Substitutions in a minibinder against a TetR family regulator

Our starting design is an 87-residue minibinder that lays three helices and a tail against its target, a TetR family transcriptional regulator from Thermodesulfobacteriota.

Target sequence: MKKIELKKKLKLNSIVKAAQALFQSNGFIGTSMDKIADKAGVTKQTVYRYFDSKEALFKAALDLHRLEATSPDFLEALNLEDPEKALEAFATGFIERHLSKEHLANIRLLVSEGPMVPEITRVFYAMGPRRMRTRLSQFLKDRFNIEDAEYEIGVFLDILLSLRMPVLTGLHAPPSRESLRRHAAKAVKVLMKLLDL

Starting design: SKSSSKELIAQLQAYLDFQEQLYDAYADILRNGSSSSSSQRELSSLVEKANDAFEKILDRIASSDDSKAIRKALRKASRFFSIFFSF

Here is the predicted structure of the unmutated complex.
Amino acid sequence: MKKIELKKKLKLNSIVKAAQALFQSNGFIGTSMDKIADKAGVTKQTVYRYFDSKEALFKAALDLHRLEATSPDFLEALNLEDPEKALEAFATGFIERHLSKEHLANIRLLVSEGPMVPEITRVFYAMGPRRMRTRLSQFLKDRFNIEDAEYEIGVFLDILLSLRMPVLTGLHAPPSRESLRRHAAKAVKVLMKLLDL
Amino acid sequence: SKSSSKELIAQLQAYLDFQEQLYDAYADILRNGSSSSSSQRELSSLVEKANDAFEKILDRIASSDDSKAIRKALRKASRFFSIFFSF
Repeated sequence: MKKIELKKKLKLNSIVKAAQALFQSNGFIGTSMDKIADKAGVTKQTVYRYFDSKEALFKAALDLHRLEATSPDFLEALNLEDPEKALEAFATGFIERHLSKEHLANIRLLVSEGPMVPEITRVFYAMGPRRMRTRLSQFLKDRFNIEDAEYEIGVFLDILLSLRMPVLTGLHAPPSRESLRRHAAKAVKVLMKLLDL
Repeated sequence: SKSSSKELIAQLQAYLDFQEQLYDAYADILRNGSSSSSSQRELSSLVEKANDAFEKILDRIASSDDSKAIRKALRKASRFFSIFFSF
């Protein structure tokens, strides 16, 4: 990578990290491109050179969180030879990812501001849930020759995410890894039953 | 059976109703900055109700011998299961 291209990448990363921090601390509505530029140590003109809007920065911040918070361990788990074990490992990592501090911060943002700024809700859905459903659909087709399982996948993901609201609200501590593994196993058993496997 | 499917659909509806109420209550706390003991008690009650409703759904699915009836009930209530990613 040329020296100039590395400097651009570092500057871009600085802008996205500043936006991520400000969205989490000030909310989406309370964050301006000026505040992002100030926190990143660049001019507003420089921010606009890379990003046309706050919505584009929100998308980039979601991408950065996905890359930093997880290696894609739970996606790679779907390559395991035993398909039931693959689903269990995927499900465990999926729950861990979706109970992370940064993911929960984004959910709080959607809960508090999503109705007033539907663009951030739309960006969030485009970045995550659709990809996950597509990947699981392909897995079920490849490993079990099952098609048209959208509803069963939805039930599966809803079981996995059932732990989120109690943790999000602070009423429950984040579960232990062993507790997550047990919940994941239950969700997989339900999915297999719904699919007659 | 038809009775078993109706009960599952009713359980799904109750769960989604509690989730919606929980979402609204939590959203109000986040927007208004309120953390009164009354608001926290309501939030805790809604979490318990949602969890209880969800456990009944899982028990129903786990105990059923009729996967086709369960699948039909889920398809009839399908809009309810997309809600986790809608809120």

Helix 1 sits against target R108, V111 and M165, helix 2 runs from target L171 past I159 to V190, and helix 3 covers target Y151, V155 and L194. Every structure and effect described here is computed, not measured. Each trial modifies the running best, initially this design, and residues are the binder's unless marked as the target's.

Q: L58 in helix 2 rests on target I159, and I70 in helix 3 on target L194. Can I order L58F with I70Y without worrying about losing binding?

A: No, predicted binding drops, and we keep the starting design. F58 shifts to target K186 and V190, Y70 only grazes target L194, and neighboring contacts rearrange. The rings may be too bulky, but we cannot blame either alone.

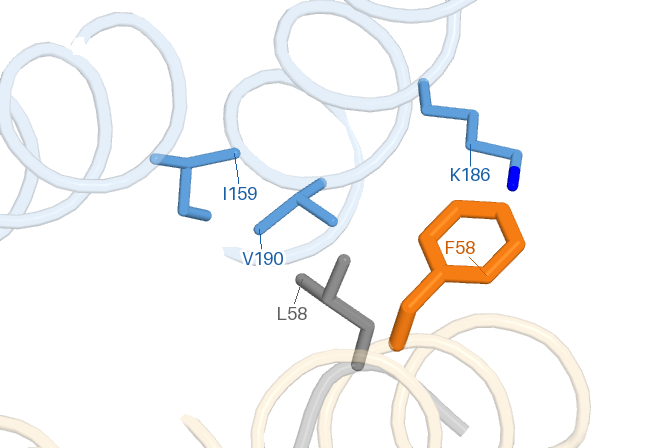
L58F with target I159, K186 and V190, showing the old side chain in gray, the new in orange and target residues in blue. Only one of the repeated predictions is pictured each time, with dashes for its possible hydrogen bonds; the discussion ignores those that don't recur across predictions.

Q: Y26 in helix 1 lies against target R108, L168 and T169, hydrogen bonding to the arginine and the leucine's backbone. S78 in helix 3 touches target Y151. Do Y26R and S78R push affinity up or down?

A: Far down, by prediction, so both are discarded. The binder can no longer be placed reliably. Positive charge beside target R108 is a plausible cause, though S78R may contribute.

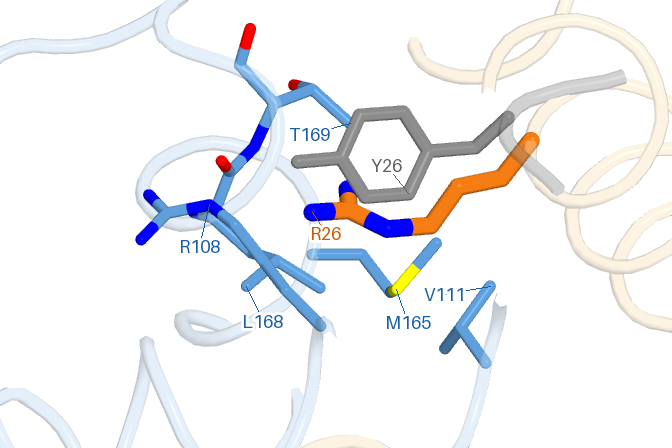
Y26R, laid onto the earlier design's pose, with target R108, V111, M165, L168 and T169.

Q: Does Y26K alone, replacing that same tyrosine beside target R108, make this binder stickier?

A: No, it is predicted to be far less sticky, again with no dependable pose. Lysine and arginine both replace the ring and hydroxyl with positive charge, so lost packing, lost hydrogen bonds or repulsion could explain both results.

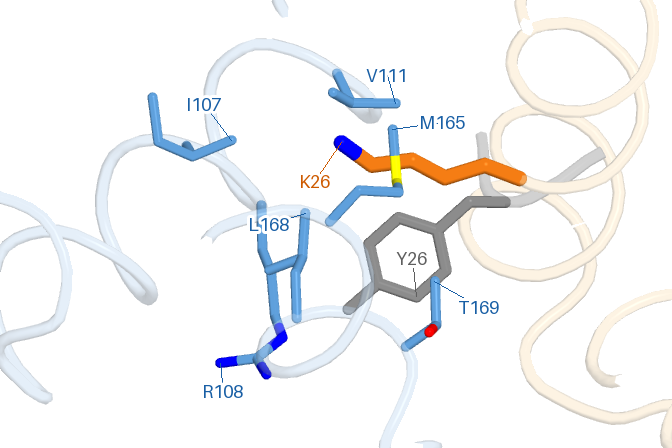
Y26K with target I107, R108, V111, M165, L168 and T169.

Q: A27 in helix 1 touches target V111, and F81 in the tail meets target V155 and D158. Is A27L with F81I a gain, a loss or neutral for binding?

A: A large predicted loss. L27 still meets target V111, but L30 loses target R108 and R31 loses target S112. I81 only skims target R133, E150 and G154. Leucine may wedge helix 1 away, although this pair cannot establish that.

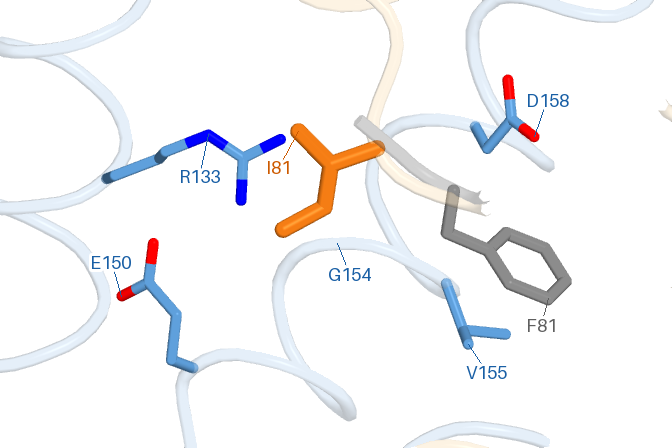
F81I with target R133, E150, G154, V155 and D158.

Q: F84 in the tail brushes target Y125 and R164. Can I order F84A without risking binding?

A: Yes, predicted binding holds steady, though a tie never replaces the running best. A84 has no lasting contact, and R75 loses its salt bridge to target D148. The ring apparently contributes little.

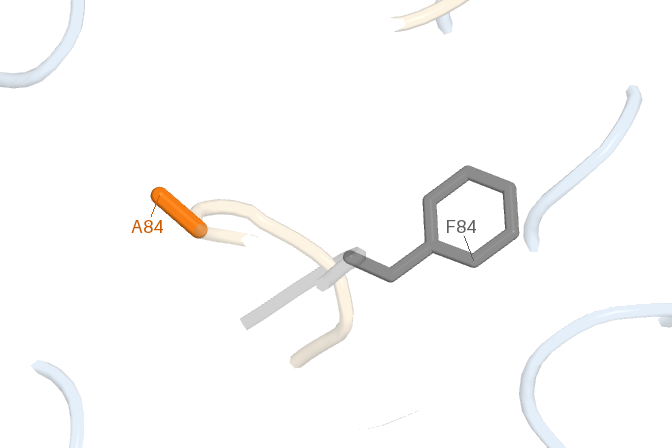
F84A, with the old binder laid onto the new pose and no target residue near enough to draw.

Q: L74 in helix 3 sits on target V155 and L194, and F81 on target V155 and D158. In your opinion, do L74V and F81K move affinity up or down?

A: Up, in the prediction, and this becomes the running best. V74 keeps both partners, K81 finds no stable one, and S67 now nestles against target D196. Valine may fit more easily, or lysine may suit an exposed position. Evidently the F81 ring can be spared here, which points suspicion for the earlier loss toward A27L or the isoleucine itself.

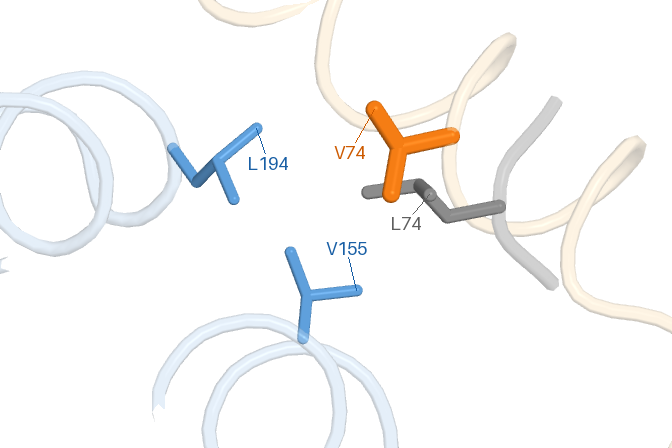
L74V with target V155 and L194.

Q: The terminal F87 lies on target F124 and P129, its backbone hydrogen bonding to target R164. Does F87T make the binder stickier?

A: No, it is modelled as about equally sticky. T87 instead hydrogen bonds to target R133 and touches target L157, suggesting that the tail can trade one resting place for another.

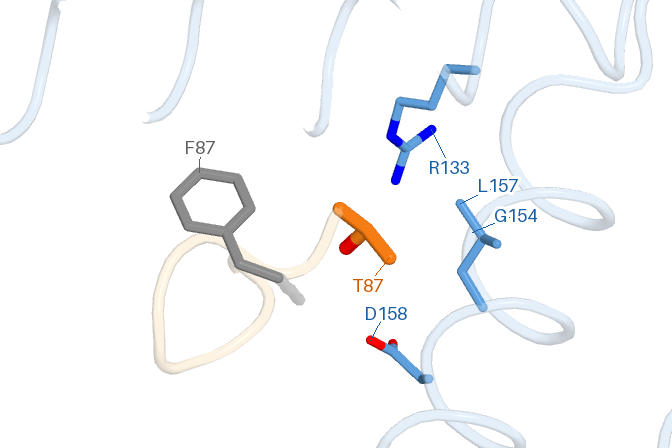
F87T, with the old binder laid onto the new pose, beside target R133, G154, L157 and D158.

Q: F84 now grazes target R164, and F85 target D158 and R164. Would you label F84L with F85L a gain, a loss or neutral?

A: Neutral for predicted binding. L84 makes no persistent contact and L85 brushes target D158. K81 gains a salt bridge to target D158 but approaches the positive target R133, effects that may cancel.

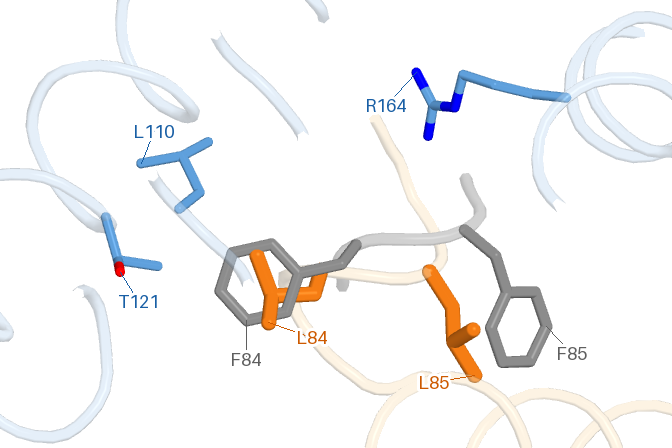
F84L and F85L with target L110, T121 and R164.

Q: A62 in helix 2 just reaches target K193, while I83 in the tail has no regular partner. Can I order A62N with I83W and keep binding?

A: Yes, binding is expected to hold. N62 hydrogen bonds to target K193 through its backbone, which requires no particular side chain, and W83 never settles on the target.

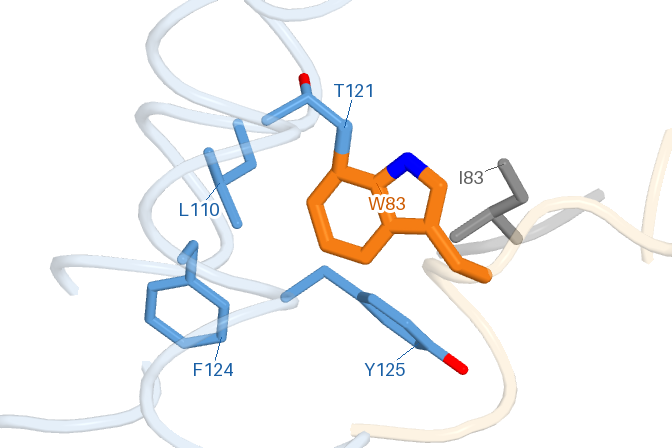
I83W with target L110, T121, F124 and Y125.

Q: Y23 in helix 1 leans on target V111, and F85 skims target D158 and R164. Which way do Y23T and F85I push affinity?

A: Neither direction, the prediction suggests. T23 still meets target V111, perhaps through its methyl group, while I85 contacts target D158 and makes a backbone hydrogen bond to target R164.

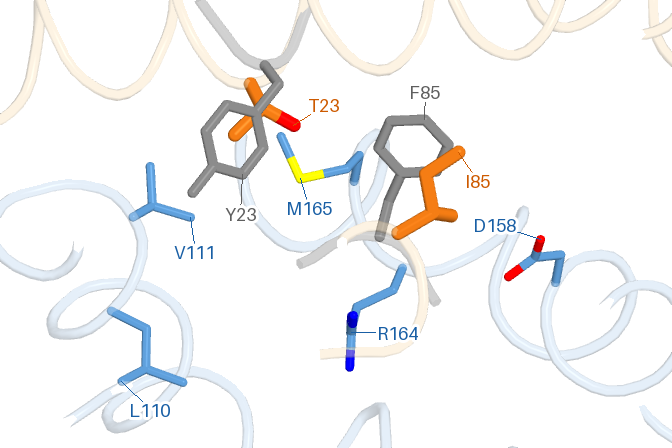
F85I and Y23T with target L110, V111, D158, R164 and M165.

Q: F84 has only glancing contact with target R164. Does F84W make the binder stickier?

A: No, computed binding is about equal. The larger ring reaches target I107, V111, R164 and M165, and the contacts do not explain why this brings no benefit.

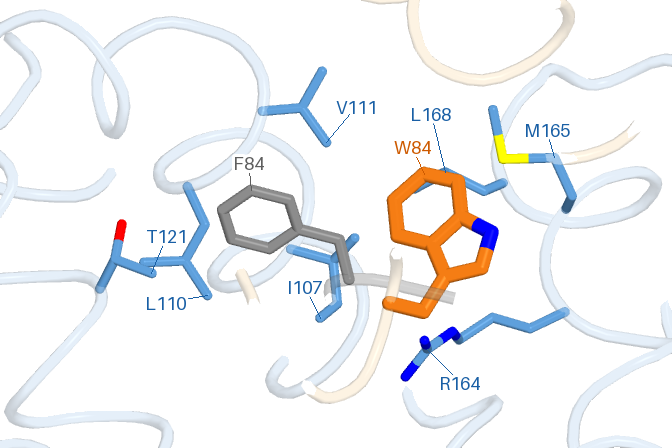
F84W with target I107, V111, R164, M165 and their neighbors.

Q: L22 in helix 1 rests on target M165. Is L22I a gain, a loss or neutral?

A: Neutral, as predicted. I22 keeps that contact, although F87 loses target F124. Either hydrophobic isomer seems to suit the flexible methionine.

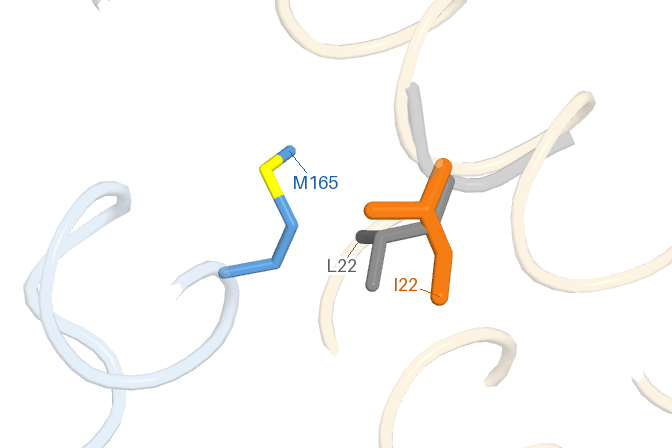
L22I with target M165.

Q: I70 touches target L194, and F87 engages target F124, P129 and R164. Can I order I70V with F87H without worry?

A: Yes, modelled binding stays level. V70 only brushes target K193 and L194, and H87 has no lasting partner, so neither original side chain appears essential.

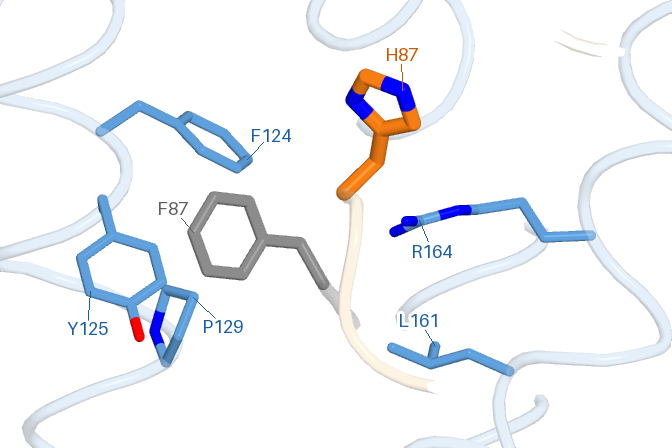
F87H with target F124, Y125, P129, L161 and R164.

Q: In helix 2, N51 grazes target H172 and E55 forms a salt bridge with target K186. Do N51A and E55Q send affinity up or down?

A: Neither, it seems from the prediction. A51 makes no regular contact, and uncharged Q55 merely skims target K186. The bridge may be worth little because water competes for both charges.

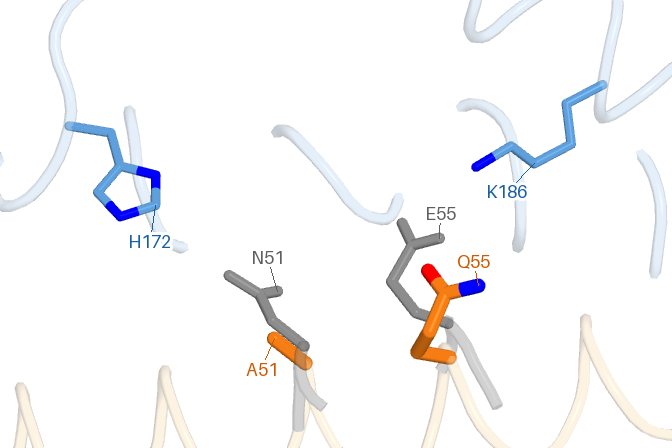
E55Q and N51A with target H172 and K186.

Q: V47 in helix 2 sits against target P166 and L171. Is the binder stickier with V47M?

A: No, it is predicted to be about as sticky. M47 adds target M165 and T169, while L58 loses target K186. The cost of ordering a flexible side chain may offset its longer reach.

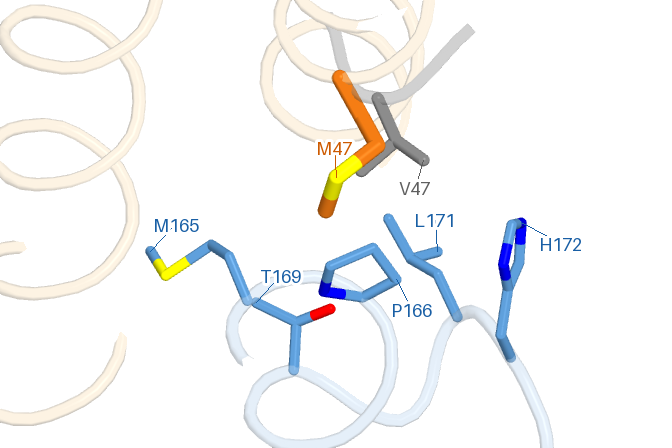
V47M with target M165, P166, T169, L171 and H172.

Q: Toward opposite ends of helix 2, L43 brushes target T169 and L171, and I61 presses on target V190 and K193. How would you label L43W with I61V: gain, loss or neutral?

A: A large loss in predicted binding. W43 rests on target T169, V61 keeps only target V190, and L58 also reaches that valine. These modest changes hardly explain the drop; tryptophan's bulk or valine's shorter reach could be responsible.

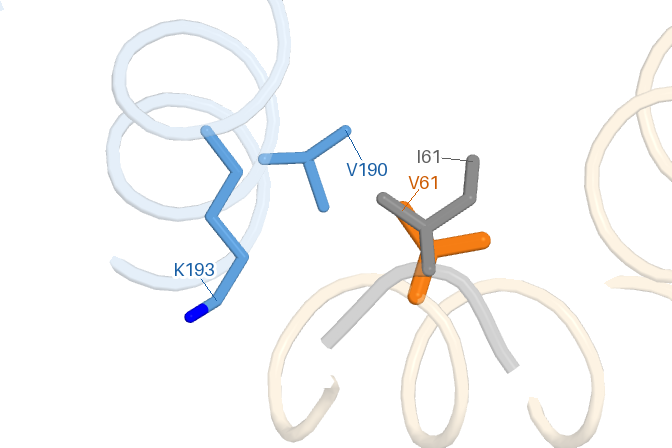
I61V with target V190 and K193.

Q: Can I order F87I, giving up the ring against target F124 and P129, without losing binding?

A: Yes, binding is expected to stay steady. I87 lightly touches both, along with target H103, L161 and R164, while L43 settles on target L171. As with threonine and histidine, the terminus seems undemanding.

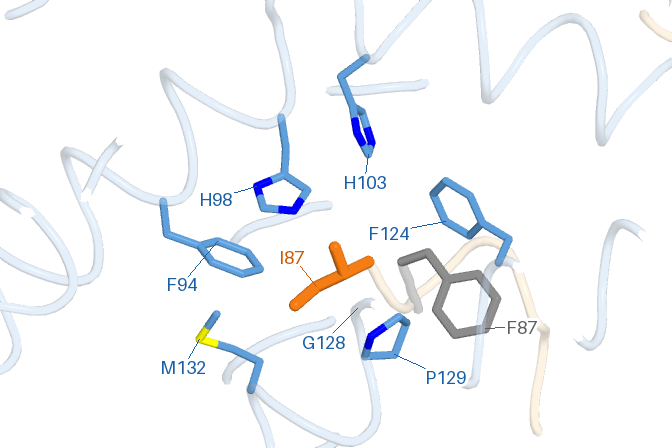
F87I with target H103, F124, P129 and their neighbors.

Q: F54 in helix 2 lies against target I159 and S162. In your view, does F54I push affinity up or down?

A: Up, by prediction, making this the running best. I54 only grazes target S162, but helix 1 gains contacts: L12 and L16 meet target V155, and Q13 hydrogen bonds to target Y151. Meanwhile L22 leaves target M165, and Y23 and L30 leave target V111. Removing the ring plausibly lets the helices settle differently.

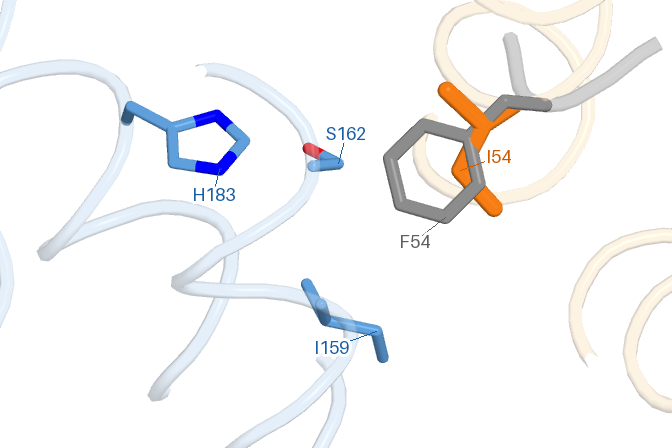
F54I with target I159, S162 and H183.

The overall best carries F54I, L74V and F81K. Its interface is confidently modelled, and it is predicted to bind far better than the start.

Final sequence: SKSSSKELIAQLQAYLDFQEQLYDAYADILRNGSSSSSSQRELSSLVEKANDAIEKILDRIASSDDSKAIRKAVRKASRFKSIFFSF

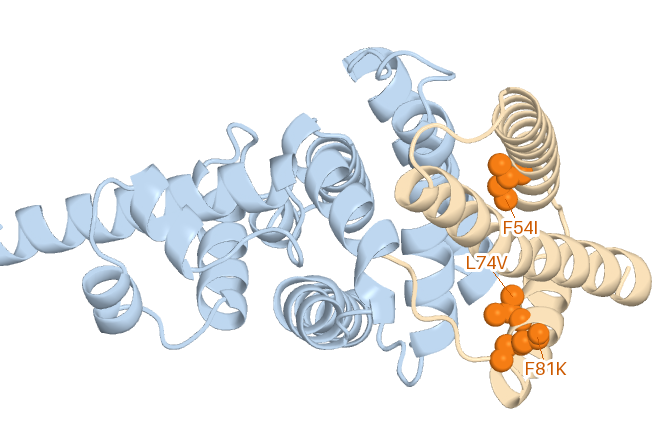
The whole final complex, with the target pale blue, the binder pale orange and the side chains changed by F54I, L74V and F81K as orange spheres.

So what does this target want? The predictions favor keeping tyrosine at 26, where ring and hydroxyl engage the patch around target R108 and L168. They favor aliphatic side chains along the hydrophobic surface: L12 and L16 at target V155, valine or methionine at 47 by target P166, L58 and I61 at target V190, and I70 at target L194. Polar contacts from Q13, R31, D59, S67 and R75 border these. Isoleucine is preferred to phenylalanine at 54, and V74 with K81 is favored as a pair, while tail positions 83, 84, 85 and 87 tolerate change without benefit.

The predictions argue against positive charge at 26 and against the pairs L58F with I70Y, A27L with F81I, and L43W with I61V. Each pair enlarges a helical residue facing the target, so added bulk at those sites deserves caution.